The starting design was a 116-residue nanobody that lay against the helices and loops of its target, a bacterial heavy-metal-associated domain-containing protein, using both its framework and its complementarity-determining regions (CDRs).

Target sequence: MNPLHTTALQVEGMTCGSCVRHVENALRALPGVHSVDVRLRERTALVRHELPSAPAEALLAALAAEGYPASLEPGS

Starting nanobody: QLQLVESGGGLVQAGGSLRLSCTASGSIYNSGWFRQGPGKEREFVAYIIHSRGRIYYADSVKGRFTISRDNAKNTLYLQMNSLKSEDTAVYYCAATVTPHPRGWVWGKGTRVTVSS

Folding the sequences together gives this model.
Amino acid sequence: MNPLHTTALQVEGMTCGSCVRHVENALRALPGVHSVDVRLRERTALVRHELPSAPAEALLAALAAEGYPASLEPGS
Amino acid sequence: QLQLVESGGGLVQAGGSLRLSCTASGSIYNSGWFRQGPGKEREFVAYIIHSRGRIYYADSVKGRFTISRDNAKNTLYLQMNSLKSEDTAVYYCAATVTPHPRGWVWGKGTRVTVSS
């Protein structure tokens, strides 16, 4: 059993409910992502994921490709 | 059990090119390449995510590496151009057999050494 990591992402460009679904779907499409909690008010996504399957760089690349540039929150 | 066999690794001078191949023993859904350099953790290089019709690259390889796939041959490719010493790593082919897997199935890896 691979340990799960929790990574918090600050996600730019999320302004509506449909944006939340798009961000969630983009992250969930990556193998090794177990759960995604997107919070529109905070502009954040909390991702539970496995390493090395779904590294933080891959999460950021997936969001950027969908038009939602993101960064790691401090302390992630 | 899905099996992935990489080939095409070797020694190459900086600025050179190399093409990696990966043959899958059965149908694959998502595909990707990862690498692990000396003393480093395994890192993402490129993904093909089938359900989104998307190709993603790590920033360090954008514009230099190209991932592609021949579904008829169950083969994944990584074309590596303008190679740098920091590209030295064991390169792993990866694939999924379902749309929504927990993780990748991994190949054994092929070694790429870029000399300066």
């Amino acid at each position: 059993m691979n340990p799960l990591h929790t990574t918090a992402l600050q996600v730019e460009g999320m302004t509506c409910g449909s944006c939340v679904r798009h961000v969630e779907n983009a992250l969930r499409a990556l193998p090794g992502v177990h759960s995604v909690d997107v919070r529109l008010r905070e502009r954040t996504a909390l991702v539970r994921h496995e390493l090395p399957s779904a590294p933080a760089e891959a999460l950021l690349a997936a969001l950027a490709a969908e038009g939602y540039p993101a960064s790691l929150e401090p302390g992630s | 059990q899905l099996q992935l066999v990489e080939s095409g690794g070797g020694l190459v001078q900086a600025g050179g090119s190399l093409r990696l191949s990966c043959t899958a023993s059965g149908s694959i859904y998502n595909s990707g390449w990862f690498r692990q350099g000396p003393g480093k953790e395994r890192e993402f290089v490129a993904y093909i995510i089938h359900s989104r019709g998307r190709i993603y690259y790590a920033d360090s390889v954008k514009g230099r590496f190209t991932i592609s796939r021949d579904n008829a041959k169950n083969t994944l490719y990584l074309q590596m151009n303008s190679l740098k010493s920091e590209d030295t790593a064991v390169y792993y082919c990866a694939a999924t057999v379902t749309p929504h897997p927990r993780g990748w199935v991994w190949g054994k890896g092929t070694r790429v050494t870029v000399s300066s």

All structures and binding effects described here were computed, and none was measured. Residues are numbered sequentially along each chain, not by an antibody scheme.

In and around CDR2, binder Tyr47, Ile49 and Tyr56 covered a hydrophobic patch formed by target Leu30 and several alanines. At its edge, target Glu66 made salt bridges with binder Arg52 and Arg54 and a hydrogen bond with binder Tyr56. In CDR3, Thr96, Pro101 and Trp104 gathered around target Pro31, while Arg102 paired its backbone with that of target Gly32. Framework residues Phe34, Arg42, Phe44 and Trp106 rested along the target stretch from Pro52 to Ala61. This design was the first parent, the running best against which each variant was compared.

The variant p.Pro101Gly + p.Gly103Ser left the modelled interaction essentially unchanged and was not kept. Without the proline ring, binder residue 101 only grazed target Pro31, and the new Ser103 found no lasting partner. Binder Asn30 came to rest on Pro31, which may have offset the lost packing.

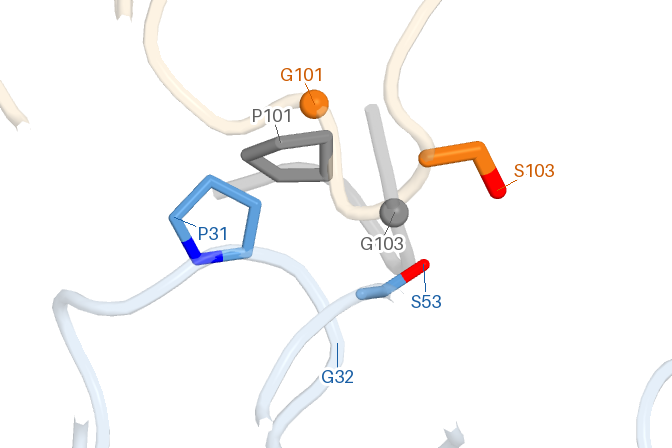
The sites of p.Pro101Gly + p.Gly103Ser, with old side chains in gray, new ones in orange, and target Pro31, Gly32 and Ser53 in blue. The close-ups each come from a single predicted structure, whose polar contacts are dashed; the discussion ignores those that don't recur across predictions.

The pair p.Pro101Gly + p.Arg102Ser was expected to reduce affinity. In the parent, the proline touched target Pro31, and the arginine lay against target His34 while bonding to Gly32 through its backbone. The variant could not be placed reliably, so its contacts were unknown. Shrinking both neighbours may have left CDR3 too loose.

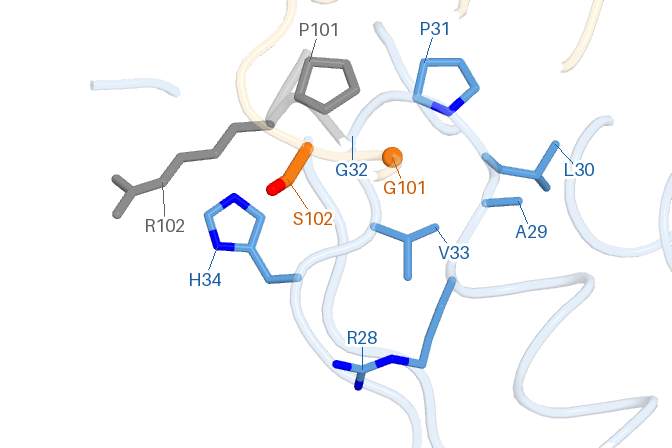
The substitutions p.Pro101Gly + p.Arg102Ser beside the target segment from Arg28 to His34.

With p.Arg52Lys + p.Arg54His, the modelled interaction became much weaker. Both arginines had formed salt bridges with target Glu66, and no dependable pose emerged without them. Lysine keeps the charge with a shorter reach, whereas histidine is mostly neutral, so poorer pairing with the glutamate was a plausible cause.

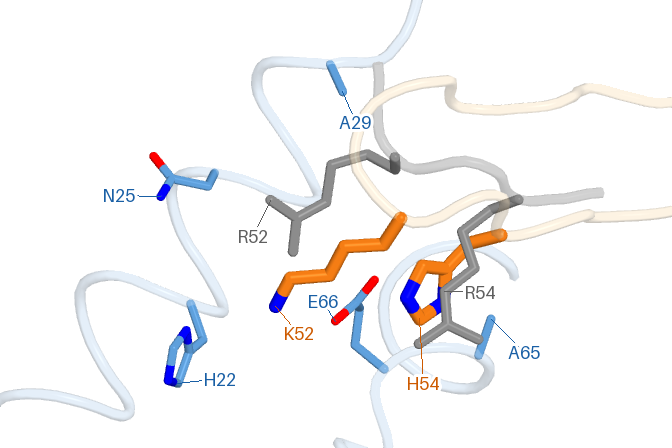
The substitutions p.Arg52Lys + p.Arg54His near target Asn25, Ala29 and Glu66.

Combining p.Ile49Ser + p.Trp104Phe was expected to hurt badly. Binder Ile49 had covered target Ala29 and Leu30, while Trp104 had leaned on target Pro31 and Ser53 and bonded to the Ser53 backbone. The variant's position was uncertain. A small polar serine probably suited the hydrophobic patch poorly, although the smaller ring at 104 could also have contributed.

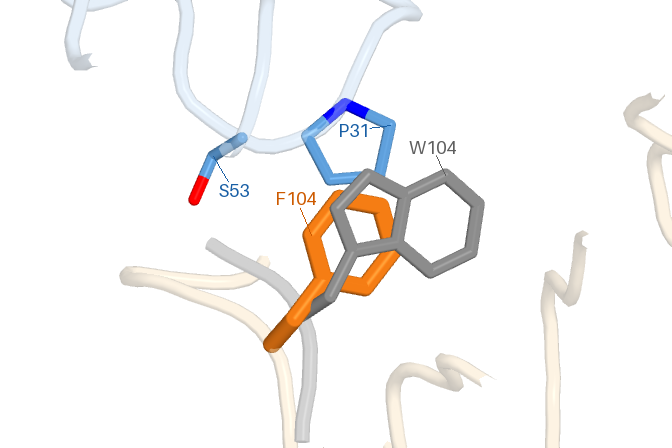
The p.Trp104Phe site with target Pro31 and Ser53, the variant superimposed on the parent's pose.

The variant p.Tyr47Ile + p.Ile49Leu was expected to reduce affinity sharply. Binder Tyr47 had sat on target Leu30 and Ala58 and hydrogen-bonded to the Ser53 backbone, with binder Ile49 also reaching Leu30. Both replacements were hydrophobic, yet no convincing complex formed, suggesting that shape or the tyrosine's hydrogen bond mattered as well.

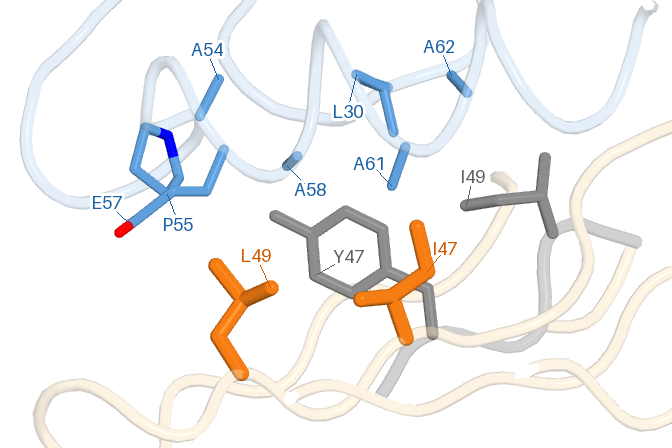
The substitutions p.Tyr47Ile + p.Ile49Leu facing target Leu30, Pro55 and Ala58.

For p.Arg54Lys + p.Thr96Pro, the modelled interaction was far weaker. The original residues had supplied a salt bridge to target Glu66 and packing against target Pro31, respectively; the new contacts could not be established. Lysine offers fewer hydrogen-bonding geometries than arginine, and proline might have distorted the base of CDR3.

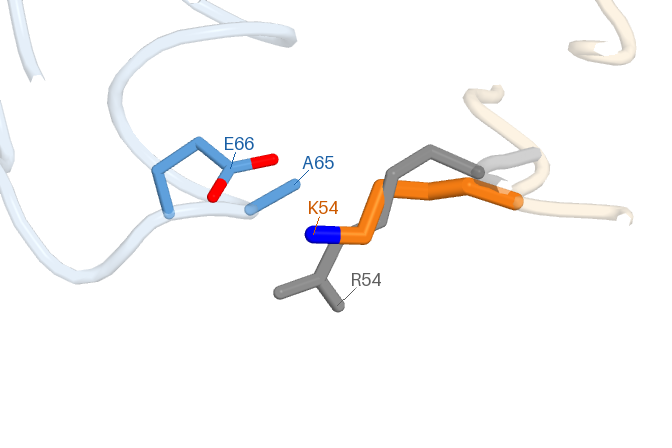
The p.Arg54Lys site with target Ala65 and Glu66, the variant overlaid on the parent's pose.

The combination p.Ile49Met + p.Tyr56Phe was expected to hurt substantially. Binder Tyr56 had spanned target Leu30, Ala61, Ala62 and Ala65 while hydrogen-bonding to Glu66. Phenylalanine lacks the hydroxyl for that bond, and methionine is more flexible than the isoleucine that had adjoined target Ala29. With no trustworthy pose, either explanation remained possible.

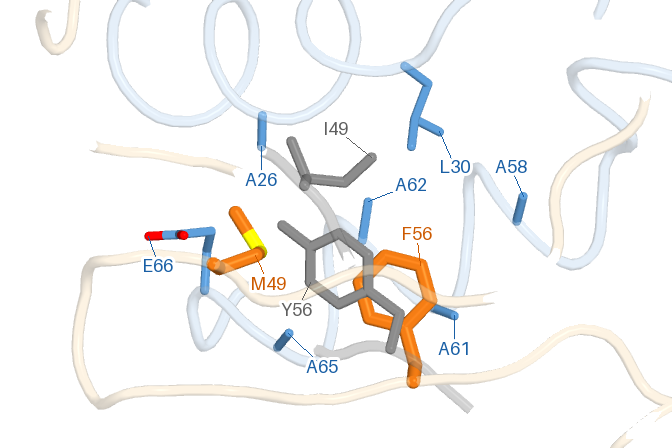
The substitutions p.Ile49Met + p.Tyr56Phe among target Leu30, Ala62, Ala65 and Glu66.

Introducing p.Asn30Phe + p.Ile49Val weakened the modelled interaction. Binder Asn30, in CDR1, had only brushed target Ala29 and Pro31, and the variant settled into no clear arrangement. The phenyl ring may have been too bulky there, or valine, one carbon smaller than isoleucine, may have covered target Ala29 and Leu30 less well.

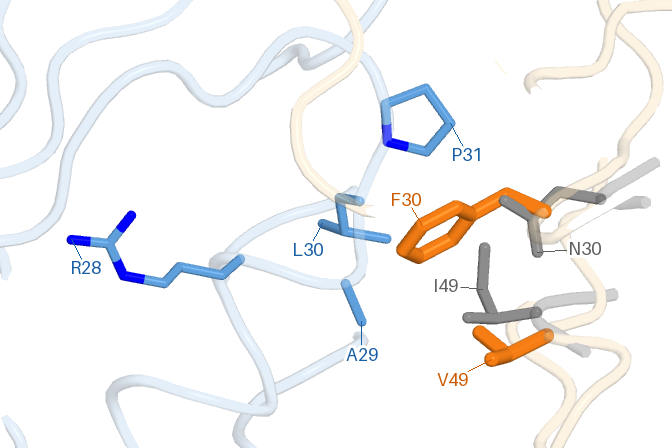
The substitutions p.Asn30Phe + p.Ile49Val alongside target Arg28 to Pro31.

The pair p.Tyr56Phe + p.Gly103Val was expected to reduce affinity greatly. It removed the hydroxyl that bonded to target Glu66 and added a branched side chain where glycine had skimmed target Pro31, Gly32 and Ser53. No reliable structure showed whether the lost bond or possible strain in CDR3 mattered more.

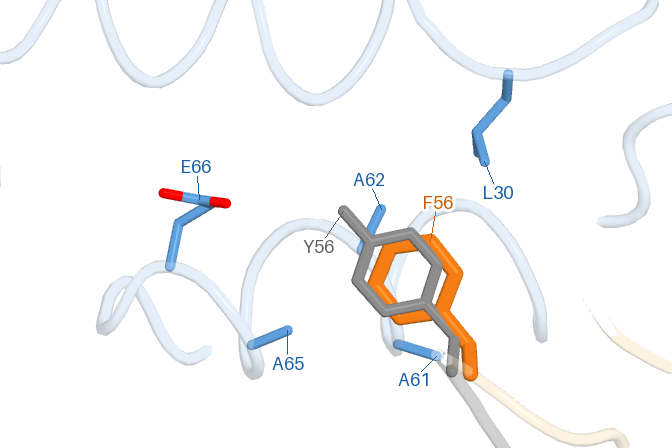
The p.Tyr56Phe site with target Leu30, Ala61, Ala62, Ala65 and Glu66.

The variant p.Arg52Gly + p.Pro101Leu was expected to hurt. Glycine deleted the side chain that had met target Ala29 and Glu66, and leucine replaced the rigid ring beside target Pro31. Both substitutions could have made their loops more mobile, but the pose was too uncertain to tell.

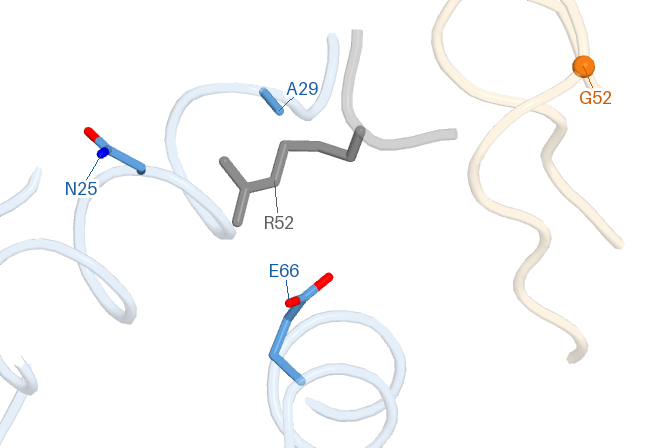
The p.Arg52Gly site with target Asn25, Ala29 and Glu66, the variant placed on the parent's pose.

With p.Arg102Ser + p.Gly103Ser, the modelled interaction became stronger, and this variant became the parent. Binder Ser102 only grazed target Pro31 and Gly32, giving up the arginine's backbone bond and His34 contact, while Ser103 brushed target Glu50. Binder Asn30 gained packing on target Pro31, but binder Pro101 and Trp106 lost theirs on target Pro31 and Pro52. These contacts did not readily explain the gain. Neither serine substitution had brought an improvement when paired with p.Pro101Gly, so the loop's sequence as a whole seemed to matter.

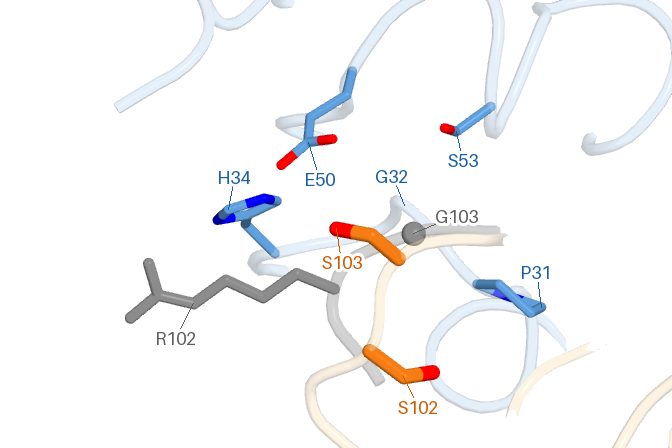
The substitutions p.Arg102Ser + p.Gly103Ser near target Pro31, Gly32, His34 and Glu50.

On this new parent, p.Arg52Lys + p.Pro101Gly was expected to reduce affinity markedly. Binder Arg52 had lain along target Asn25, Ala26 and Ala29 and paired with Glu66, whereas lysine held no stable contact. Binder Arg54 also lost its packing on Glu66. Gly101 lightly touched target Pro31 and Gly32, which the proline had not steadily reached, but this was apparently little compensation.

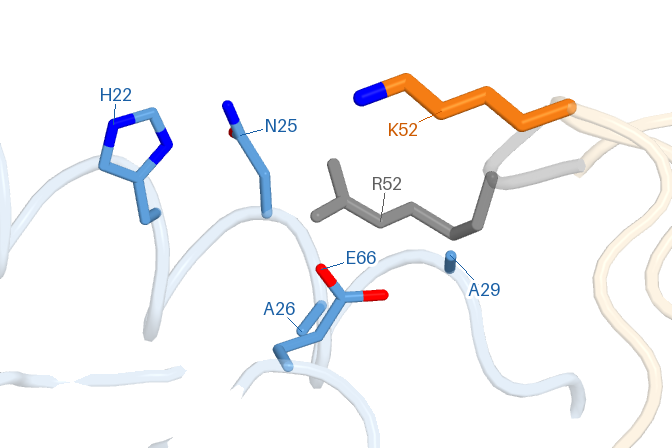
The p.Arg52Lys site with target Asn25, Ala26, Ala29 and Glu66.

The pair p.Arg52Lys + p.Trp104Pro was expected to enhance affinity greatly, and both substitutions were carried forward with the two serines. Lys52 again had no steady partner. Pro104 kept the tryptophan's packing on target Pro31 and Ser53, without the hydrogen bond. Elsewhere, binder Asn30 now lay against target Ala29 and bonded to its backbone, and binder Tyr47 reached target Pro31. Binder Ile49 left target Leu30, and binder Asp59 lost a backbone hydrogen bond to target Glu57.

Because p.Arg52Lys had accompanied a large loss on the same parent, the partner substitution evidently mattered. A compact, rigid proline may have shaped CDR3 so that its neighbours fitted more closely, although it was never tested alone.

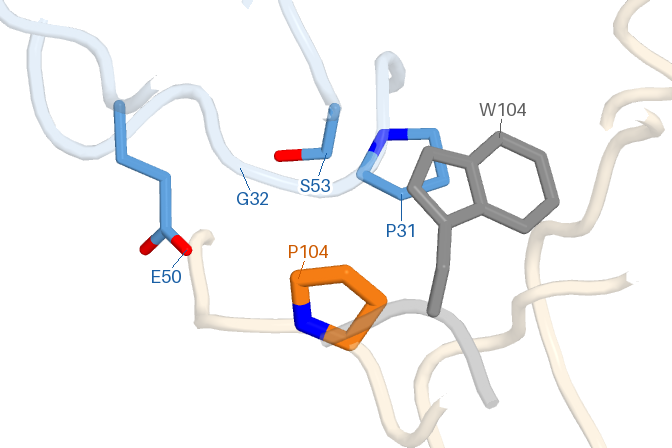
The p.Trp104Pro site with target Pro31, Gly32, Glu50 and Ser53.

Next, p.Tyr47Ser + p.Thr96Ser made the modelled interaction much weaker. In the parent, Tyr47 touched target Leu30, Pro31 and Ala58 and bonded to the Ser53 backbone, while Thr96 also met Pro31. The variant had no well-defined pose; two small serines probably could not fill the space around this target loop.

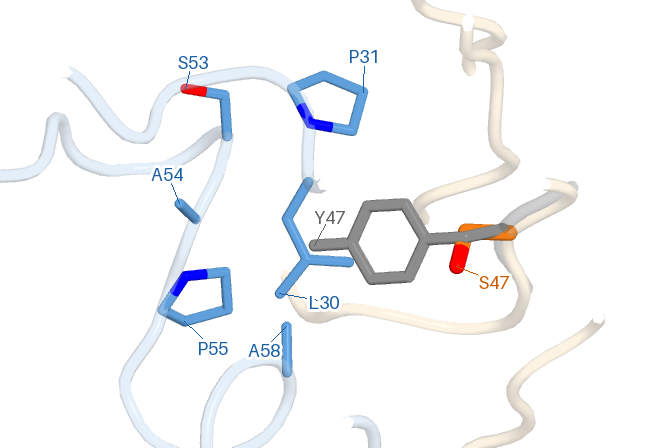
The p.Tyr47Ser site with target Leu30, Pro31, Ser53 and Ala58.

The variant p.Ser102Leu + p.Pro104Phe was expected to reduce affinity. Binder Ser102 had by now formed a backbone bond with target Gly32, and leucine preserved it. Phe104 still met target Pro31 and Ser53 and added a backbone hydrogen bond to Ser53, while binder Ile49 regained target Leu30. However, binder Asn30 lost its hold on target Ala29, and binder Tyr47 left target Pro31. This reversal supported the idea that proline at 104 favored those neighbouring contacts.

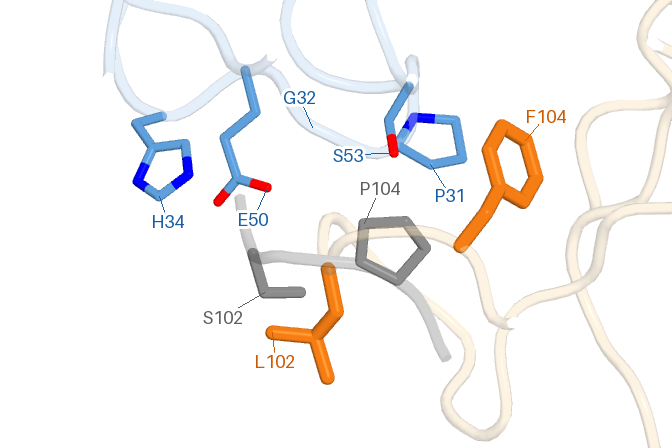
The substitutions p.Ser102Leu + p.Pro104Phe beside target Pro31, Gly32, His34 and Ser53.

In CDR1, p.Asn30Leu + p.Ser31Tyr was expected to hurt severely. Leucine, whose side chain cannot hydrogen-bond, lost the asparagine's bond to target Ala29 and its packing on Ala29 and Pro31. Tyr31 rested on target Pro31, which serine had scarcely reached, but binder Tyr47, Ile49 and Tyr56 lost packing on target Pro31, Ala29 and Glu66, respectively. The added ring apparently could not repay the wider disturbance.

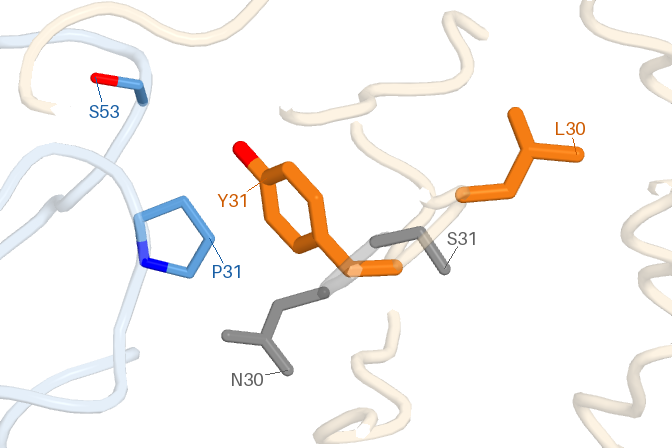
The substitutions p.Asn30Leu + p.Ser31Tyr with target Pro31 and Ser53, the parent overlaid on the variant's pose.

With p.Tyr56His + p.Ser103Thr, the modelled interaction grew far weaker. Binder Tyr56 had covered target Leu30, Ala62, Ala65 and Glu66 and bonded to the glutamate; histidine reached only Ala62. Thr103 kept the hydrogen bond that the parent's Ser103 made to target Glu50 and added packing there, which made position 56 the likelier cause. Binder Ile49 also gained target Leu30, while binder Asn30 lost packing on target Ala29.

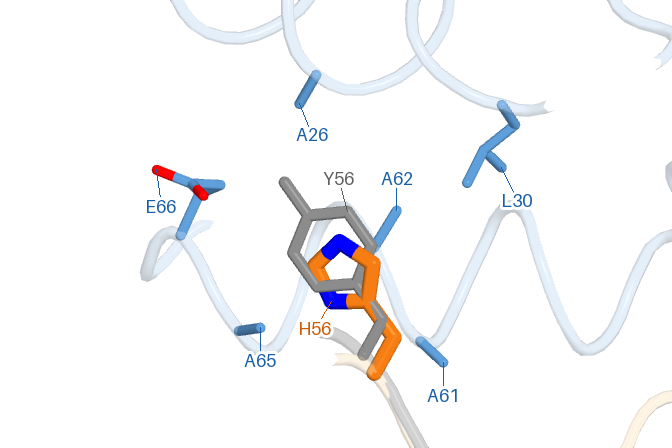
The p.Tyr56His site with target Leu30, Ala62, Ala65 and Glu66.

The combination p.Tyr56Leu + p.Ser103Asp was expected to reduce affinity steeply. The nanobody shifted, leaving Leu56 against target Ala61 alone and taking binder Ile49 off target Ala29. Asp103 lost the serine's bond to target Glu50, possibly because the two carboxylates repelled each other.

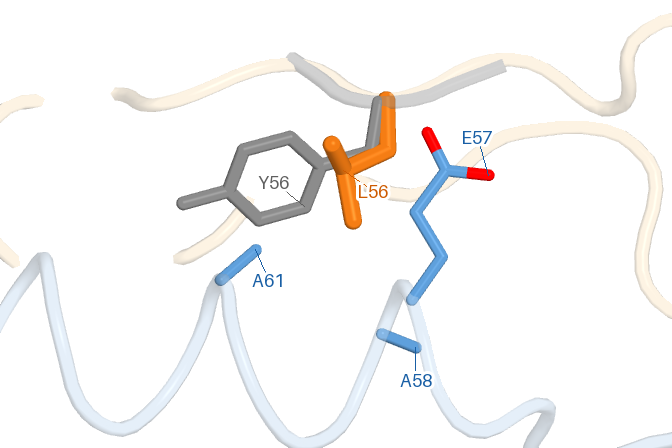
The p.Tyr56Leu site with target Glu57, Ala58 and Ala61, the parent superimposed on the variant's pose.

The pair p.Tyr56Phe + p.Ser103Tyr was expected to hurt greatly. Phe56 lay on target Leu30, Ala61 and Ala62 but made no bond to Glu66, and the bulky Tyr103 merely brushed target Glu50. Binder Lys52 gained a salt bridge to Glu66, and binder Arg54 gained packing on target Ala65. Losing the hydrogen bonds to both glutamates probably outweighed these additions.

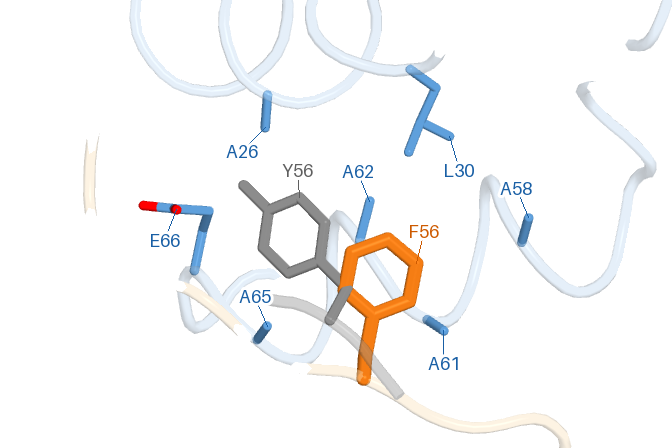
The p.Tyr56Phe site among target Leu30, Ala61, Ala62 and Glu66.

The best design overall carried p.Arg52Lys + p.Arg102Ser + p.Gly103Ser + p.Trp104Pro. It was predicted to bind much more strongly than the starting nanobody, although its interface was modelled with only moderate confidence.

Final nanobody: QLQLVESGGGLVQAGGSLRLSCTASGSIYNSGWFRQGPGKEREFVAYIIHSKGRIYYADSVKGRFTISRDNAKNTLYLQMNSLKSEDTAVYYCAATVTPHPSSPVWGKGTRVTVSS

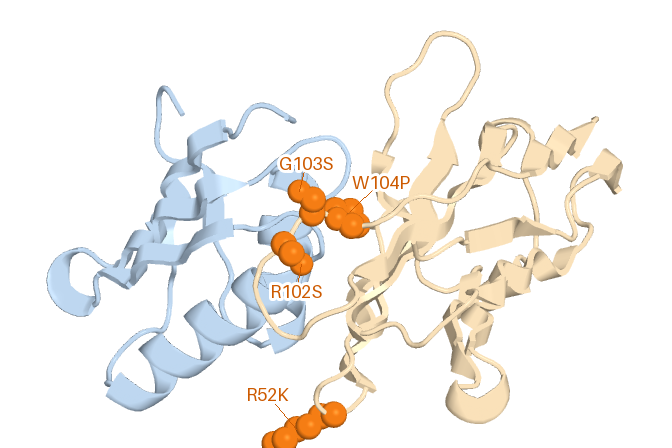
The whole final complex, with the target in pale blue, the binder in pale orange, and side chains that differ from the start as orange spheres.

The predictions favored a binder that covered target Leu30, Pro31 and the nearby alanines with well-fitted side chains and met the polar groups around them. Binder Tyr47 and Tyr56 did both jobs, each combining ring packing with a hydrogen bond. They were supported by a branched hydrophobic Ile49, a positive Arg54 opposite target Glu66, and a hydrogen-bonding Asn30 at the backbone of target Ala29. Framework Phe34, Arg42, Phe44 and Trp106 added packing but were never varied. In CDR3, the predictions favored compact residues: serine at 102 beside target Gly32, serine at 103 bonded to target Glu50, and proline at 104 against target Pro31 and Ser53, with Thr96 and Pro101 retained.

The predictions disfavored every variant that replaced binder Asn30, Tyr47, Ile49, Arg54, Tyr56 or Thr96, even conservatively, as well as those with a bulky or acidic residue at 103. The salt bridge from binder position 52 was dispensable only in the variant that also introduced Pro104. Since all substitutions came in pairs, these preferences applied most firmly to combinations and only tentatively to single positions.